# Substitutions in a minibinder against a mycobacterial DUF3060 protein

The site on this DUF3060 domain-containing protein from Mycobacterium is made mostly of β-strands, with many serines and threonines among scattered nonpolar and charged residues. A binder has to find enough surface to grip there while compensating the polar groups that it shields from water.

Target sequence: MPDAGTLQLSGAGTTKTLPCHAGYLSVSGKNNTITLTGHCTSVTVSGNDNRVAVDSTDALSASGAGNVVVYHWGSPKIVSAGTANVVRQG

Starting minibinder, 93 residues: NNNGGGGNTITLSAKEIAALKKAMEAYTDDIIAEGVDKKDVDLDDNMIMHVTATLADSDGSITSATALLNAIKKKKEFTKRLIINEIFAKKAS

This is the structural model for those sequences.
């Protein structure tokens, strides 16, 4: 039985704003700009040159290359890999 | 205080990612036995990162790649369930 709330975004050059609803959000692909409102349980960013902002999340991971991920509040557990990825509070 | 930003962060090398992937792939037979189609058991980097971040969040003592590897091997039912859930989430997307 699958868990609720997982959403995967793998576009190219997309811009989206969507609420987390305590869900699991996965961003991959290239040159996407994603804004996640509310609180996520987990945000995973991979691929290349993605820009992701989240209000808050419990877990946050980044891999791939050149991704920038900003969380506004909290102290998420961060797992990072890859090249030239930035994860910061902002 | 989040100055410096490093206290909650585990940084993984390419070698460490490969080791984590291999440790998760050891669950393949168990996952198939639970009814997951063999062709769907394909652990990409995104799934590996999601499973590891979830493991690290679940247990504050997990603060390194070595601790992640040990948790994958030790917390068998929890790890298996996380992998299965990610496979289904990928199929649903």
């Amino acid at each position: 039985m699958p868990d609720a709330g997982t959403l995967q975004l793998s576009g190219a050059g997309t811009t989206k704003t969507l609420p987390c609803h305590a869900g699991y959000l996965s961003v991959s692909g290239k040159n996407n700009t994603i804004t996640l409102t509310g609180h996520c349980t987990s945000v995973t960013v991979s691929g290349n040159d993605n820009r992701v902002a989240v209000d808050s999340t419990d877990a946050l991971s980044a891999s791939g290359a050149g991704n920038v991920v900003v969380y506004h509040w909290g102290s998420p557990k961060i797992v990072s890999a890859g090249t030239a990825n930035v994860v910061r509070q902002g | 205080n989040n100055n410096g930003g490093g206290g909650n962060t585990i940084t993984l090398s390419a070698k460490e990612i490969a080791a984590l992937k291999k440790a998760m792939e050891a669950y393949t037979d168990d996952i198939i036995a639970e009814g997951v189609d063999k062709k769907d058991v394909d652990l990409d980097d995104n799934m590996i990162m999601h499973v590891t971040a979830t493991l690290a969040d679940s247990d504050g003592s997990i603060t390194s790649a070595t601790a992640l590897l040990n948790a994958i091997k030790k917390k068998k039912e929890f790890t298996k369930r996380l992998i299965i859930n990610e496979i289904f989430a990928k199929k649903a997307s």

Nothing here is measured in a lab: structures and effects alike are computed predictions.

In the starting model, the binder's strand 1 pairs with the target backbone at Ile78 and Ser80. Helix 2 lies across the target's strands, and helix 4 reaches target Thr6. Each step modifies the running best and is compared with it.

## Step 1: F88D

Binder Phe88, in helix 4, only grazes target Met1 and Pro2. Replacing it with aspartate is computed to be about neutral, and the start remains the running best. Asp88 makes no lasting contact, which suggests that this position contributes little.

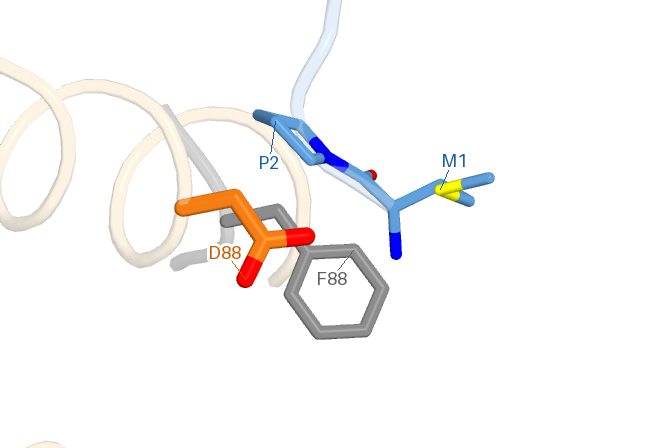
F88D beside target Met1 and Pro2, with the old side chain gray, the new one orange and target residues blue. Here and below, any dashes link polar atoms that lie close in one sampled model; a bond that most other predictions lack is treated as absent in the text.

## Step 2: I10K

Binder Ile10, in strand 1, forms backbone hydrogen bonds with target Ile78 and Ser80. With lysine there, the design is predicted to bind far more weakly and is dropped. It cannot be placed reliably on the target. Losing a nonpolar, β-branched residue may destabilize the pairing strand.

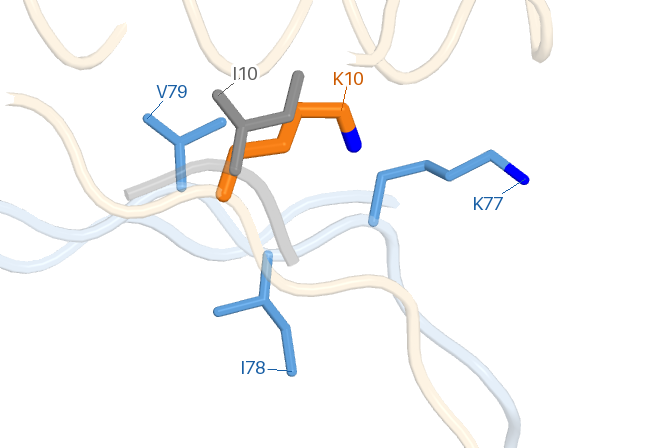
I10K with target Lys77, Ile78 and Val79.

## Step 3: L12I and D57E

Binder Leu12 rests on target Val79 and pairs with the Ser80 backbone, while binder Asp57 sits against the like-charged target Asp58. The modelled interaction gets weaker, so neither substitution stays. No dependable pose emerges. Altered branching at 12 or a longer acid at 57 could be responsible.

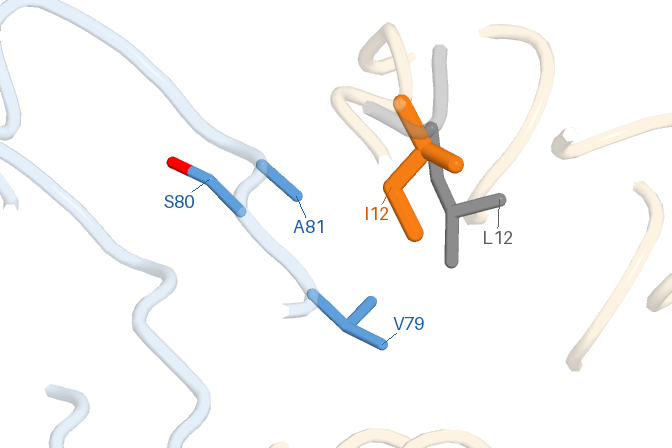
L12I with target Val79, Ser80 and Ala81.

## Step 4: M49L and H50Y

In the binder's helix 2, Met49 spans target Ser61, Ser63 and Val79 through Ala81, and His50 leans on target Tyr24. The pair is computed to be unfavorable and is set aside. The binding geometry is uncertain, but leucine may lack methionine's flexible reach, or tyrosine may be too large.

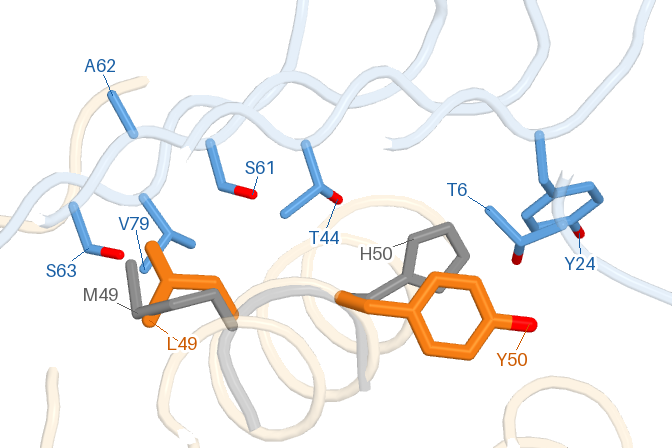
M49L and H50Y among target residues including Tyr24, Ser61, Ser63 and Val79.

## Step 5: T52V and E86F

Binder Thr52, in helix 2, brushes target Val79, and binder Glu86, in helix 4, has no stable partner. This variant is predicted to bind far more tightly and becomes the running best.

Val52 still only brushes Val79, whereas Phe86 covers target Thr6, Gln8 and Ser26. Binder Asp57 also gains contact with target Ala59, and binder Asn85 with target Ala4. A ring lying across uncharged polar side chains plausibly adds buried surface, though valine's share cannot be separated out.

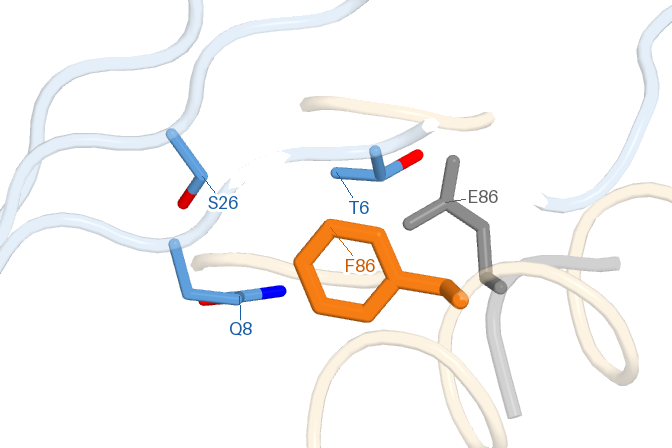
E86F with target Thr6, Gln8 and Ser26.

## Step 6: G60D

Gly60, in a binder loop, makes glancing contact with target Lys77. Aspartate leaves the modelled interaction essentially unchanged and is not kept. Asp60 remains at the fringe of Lys77 without a salt bridge, so a nearby opposite charge seems insufficient.

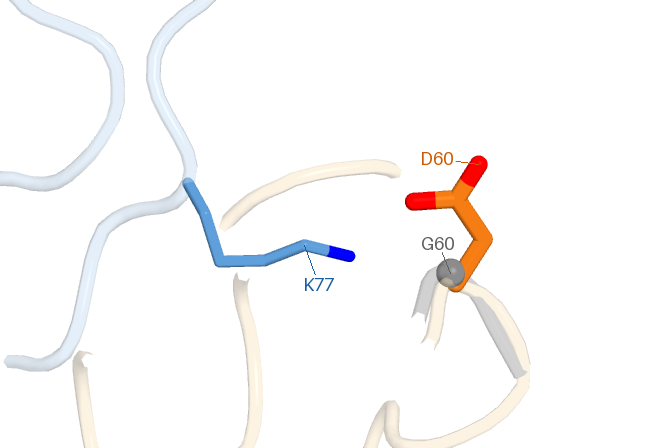
G60D with target Lys77.

## Step 7: N8L and T54W

Binder Asn8 pairs with the backbone of target Ile78, and Thr54, in the binder's helix 2, skims target Tyr24 and Ser42. The combination is computed to be strongly unfavorable and is discarded.

Leu8 keeps the backbone bond and touches target Lys77, while Trp54 meets Tyr24. These contacts do not explain the loss, although tryptophan may be too bulky for the helix to sit well.

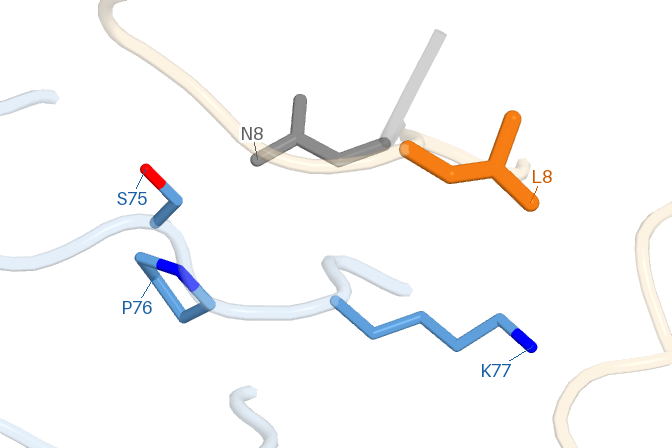
N8L with target Ser75, Pro76 and Lys77.

## Step 8: D57K and S93L

Binder Asp57 lies against target Asp58, Ala59 and Lys77, and the binder's terminal Ser93 just reaches target Gln8. The variant is predicted to bind more weakly, so the running best stands.

Lys57 touches Asp58 and Lys77 without a salt bridge, and Leu93 finds no steady partner. Binder Met49 loses target Ser80 and Ala81. Reversing the charge may simply trade one repulsive neighbor for another.

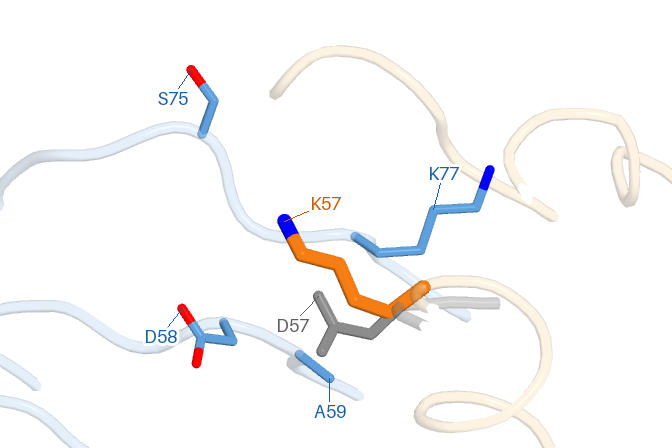
D57K with target Asp58, Ala59, Ser75 and Lys77.

## Step 9: N8Y and N85Y

Binder Asn8 holds the backbone of target Ile78. Binder Asn85 hydrogen-bonds to the backbone of target Pro2 and touches Asp3 and Ala4. With both tyrosines the modelled interaction gets weaker, and neither is retained.

Tyr8 adds contact with target Lys77, and Tyr85 moves to target Tyr24. Binder Met49 loses target Ser80, so the rings may shift the binder's seating.

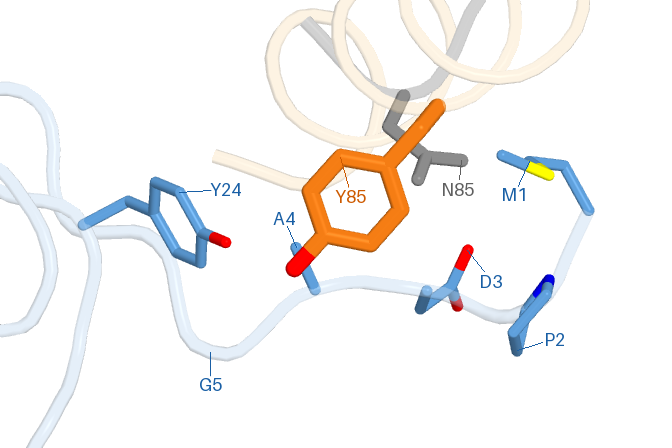
N85Y with target Met1 through Gly5 and Tyr24.

## Step 10: S93Y

Binder Ser93 has only marginal contact with target Gln8. Tyrosine is computed to be unfavorable and is left out. It lies against target Leu7 and Gln8, but binder Asp57 and Asn85 lose target Ala59 and Ala4, respectively. Extra contact at the tail may cost fit elsewhere.

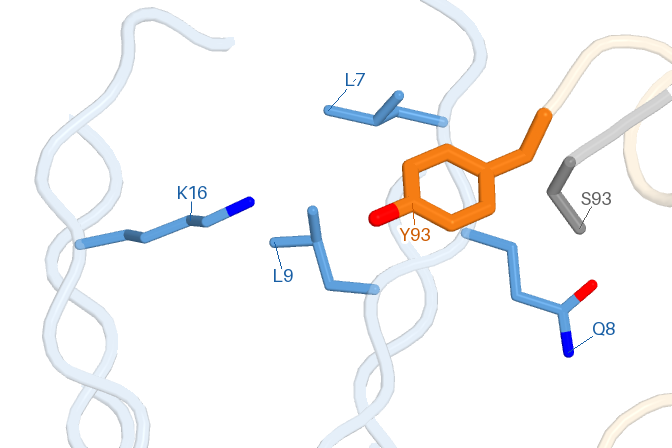
S93Y with target Leu7, Gln8, Leu9 and Lys16.

## Step 11: N8E and A56K

Binder Asn8 bonds to the backbone of target Ile78, and binder Ala56 lightly meets target Lys77 and Val79. The modelled interaction gets much weaker, and the pair is rejected. With no trustworthy pose the cause is unclear, though Lys56 could crowd and repel target Lys77.

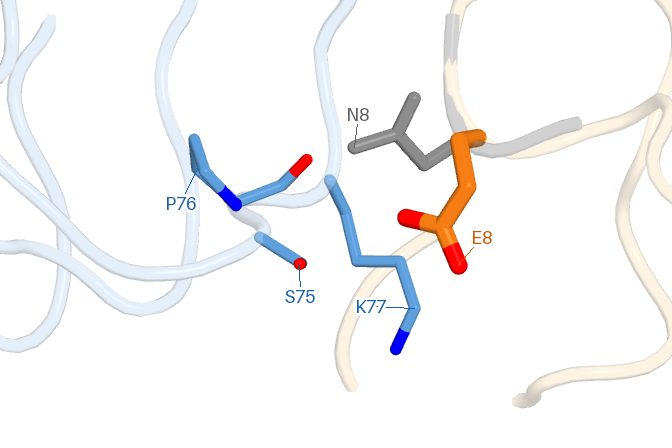
N8E with target Ser75, Pro76 and Lys77.

## Step 12: D57N and K90F

Binder Asp57 contacts target Asp58, Ala59 and Lys77, while binder Lys90, in helix 4, grazes target Gln8. The variant is predicted to bind about as tightly as the running best, which stays.

Asn57 removes the like-charge pairing, and Phe90 covers target Thr6, Gln8 and Ser26. Binder Phe86 already serves that patch, so a second ring may add little.

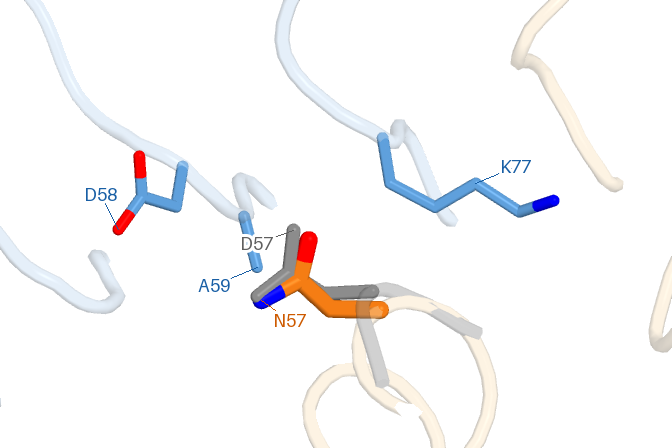
D57N with target Asp58, Ala59 and Lys77.

## Step 13: T9L

Thr9, in the binder's strand 1, rests against target Ile78. Leucine is computed to make little difference and is not adopted. It touches the same residue, apparently gaining nothing from its larger nonpolar surface.

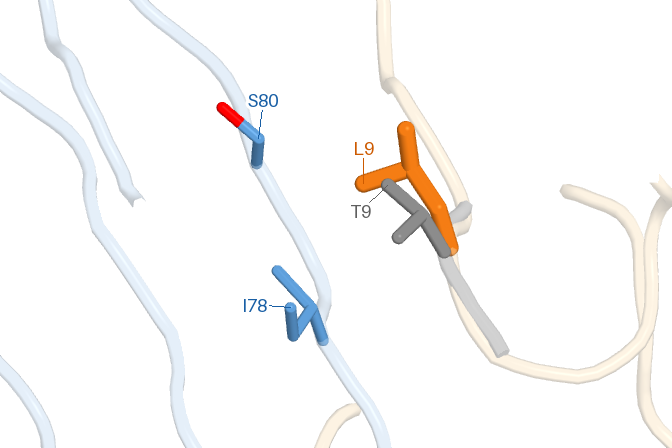
T9L with target Ile78 and Ser80.

## Step 14: T54I

Binder Thr54 sits just within reach of target Tyr24 and Ser42. With isoleucine the modelled interaction gets stronger, and this design becomes the running best.

Ile54 settles against both residues, although binder Asn46 loses its hydrogen bond to target Ser46. Isoleucine keeps threonine's branching but replaces the hydroxyl with an ethyl group, which probably fills a small gap beside the aromatic ring.

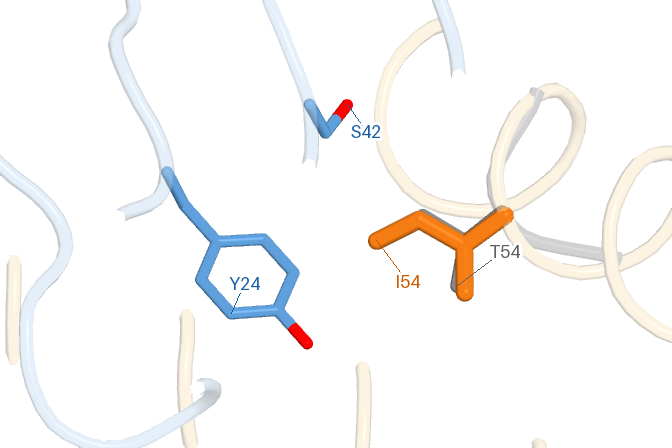
T54I with target Tyr24 and Ser42.

## Step 15: F86V and K90E

Binder Phe86 now lies on target Thr6 and Gln8, and binder Lys90 also meets Gln8. The variant is predicted to bind much more weakly and is abandoned.

Val86 touches target Tyr24 instead, and Glu90 hydrogen-bonds to target Ser26. Lost coverage of Thr6 and Gln8 is a likely cause, though either substitution could contribute.

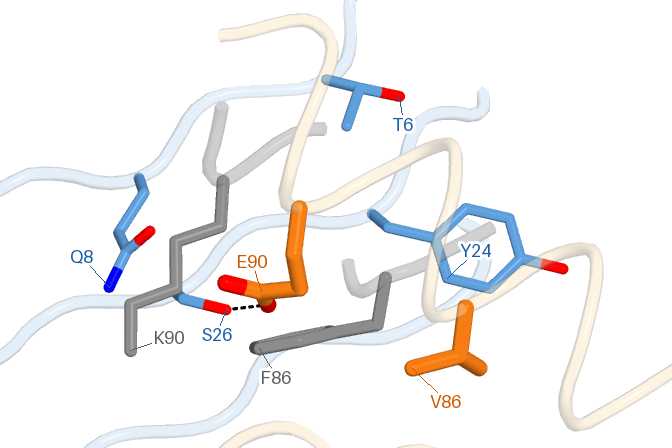
F86V and K90E with target Thr6, Gln8, Tyr24 and Ser26.

## Step 16: L12N and A53R

Binder Leu12 and Ala53 both press on target Val79, and Leu12 also pairs with the target's Ser80 backbone. The change is computed to be highly unfavorable and is not carried forward. The complex has no well-defined arrangement. Asparagine may weaken the nonpolar cover of Val79, and arginine may not fit in alanine's space.

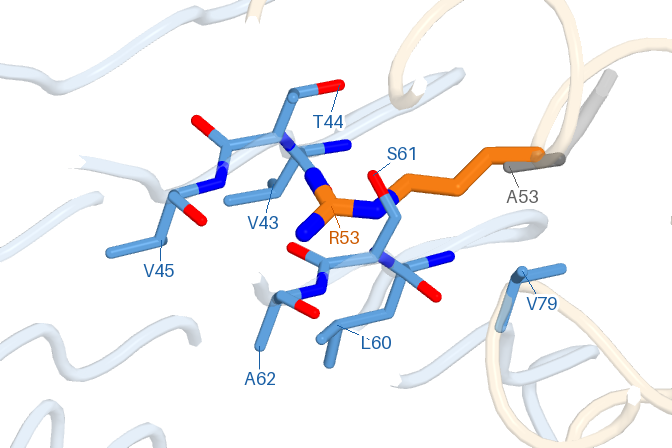
A53R, overlaid on the earlier design's pose, near target Thr44, Ser61 and Val79.

## Step 17: D57A and N85R

Binder Asp57 still touches target Ala59 and the like-charged Asp58, while binder Asn85 now has no persistent contact. The pair is computed to be favorable, and both substitutions join the running best.

Ala57 keeps the Ala59 contact without the charge. Arg85 forms a salt bridge with target Asp3, hydrogen-bonds to Thr6 and lies against Tyr24. Binder Asn46 regains its bond to target Ser46. Both relief of repulsion and the new ion pair may help, but neither is tested alone.

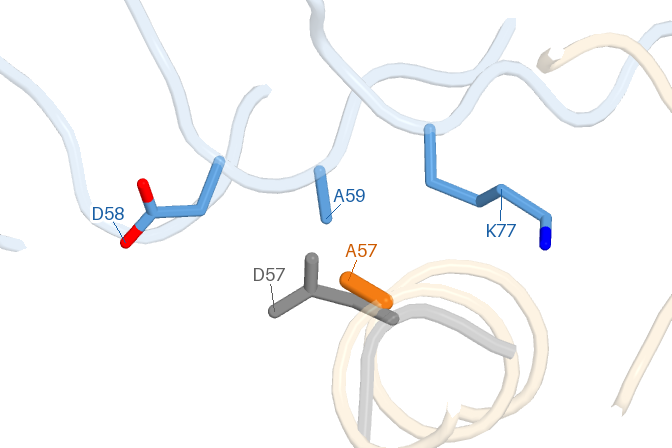
D57A with target Asp58, Ala59 and Lys77.

## Step 18: N46F and A56T

In helix 2, binder Asn46 hydrogen-bonds to target Ser26 and Ser46, and binder Ala56 touches target Lys77. The modelled interaction gets far weaker, leaving the running best in place.

Phe46 spreads over target Gln8, Ser26, Ser28, Thr44 and Ser46, while Thr56 keeps the Lys77 contact. Binder His50 loses target Tyr24 and Ser42. The ring may bury hydroxyls without satisfying them, and threonine may suit the helix less well than alanine.

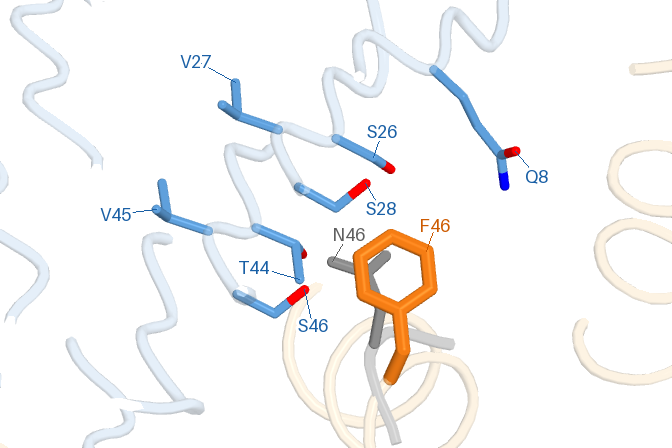
N46F among target residues including Gln8, Ser26, Ser28, Thr44 and Ser46.

## Step 19: L12P and A89Q

Binder Leu12 contacts target Val79 and the Ser80 backbone, and binder Ala89 sits on target Thr6 and Gln8. This variant is predicted to bind far more weakly and is not kept.

Pro12 still touches Val79 but loses the backbone bond. Gln89 bonds to the target backbone at Leu7 and Tyr24, while binder Phe86 loses target Thr6 and Gln8. Proline, lacking an amide hydrogen, probably interrupts the strand pairing, and glutamine may displace Phe86.

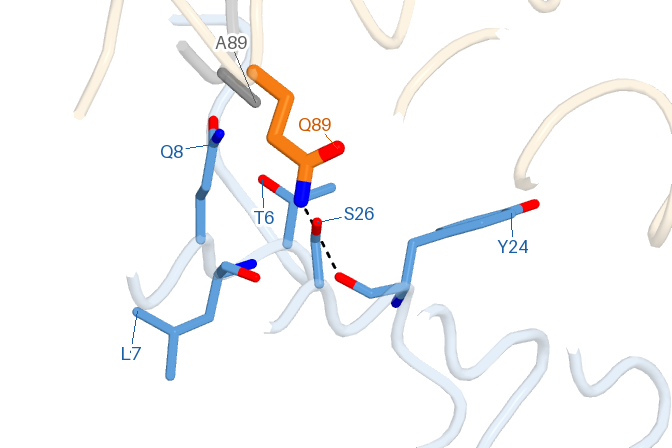
A89Q with target Thr6, Leu7, Gln8, Tyr24 and Ser26.

## The design with T52V, T54I, D57A, N85R and E86F

The overall best is the design from step 17. It is predicted to bind far more tightly than the start, and its interface is modelled with confidence.

Final sequence: NNNGGGGNTITLSAKEIAALKKAMEAYTDDIIAEGVDKKDVDLDDNMIMHVVAILAASDGSITSATALLNAIKKKKEFTKRLIIRFIFAKKAS

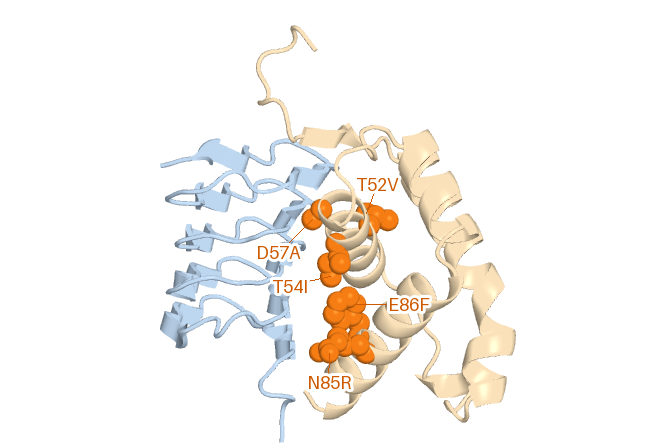
The whole final complex, with the target pale blue, the binder pale orange and side chains that differ from the start as orange spheres.

## What this target wants from a binder

The predictions favor backbone pairing of binder positions 8, 10 and 12 with target Ile78 and Ser80, with nonpolar side chains at 10 and 12. In helix 2, they favor flexible Met49 and small Ala53 over target Val79, hydrogen-bonding residues at 46 and 50, a medium-sized nonpolar side chain at 54, and alanines at 56 and 57. In helix 4, the preferred combination has Arg85 reaching target Asp3, with aromatic Phe86 and small Ala89 over target Thr6.

The models disfavor lysine at binder position 10 and tyrosine at 93. Paired substitutions, where blame is less certain, also argue against replacing binder Asn8, Leu12 or Phe86, putting long cations at 53 or 56, and placing large rings at 46, 50 or 54.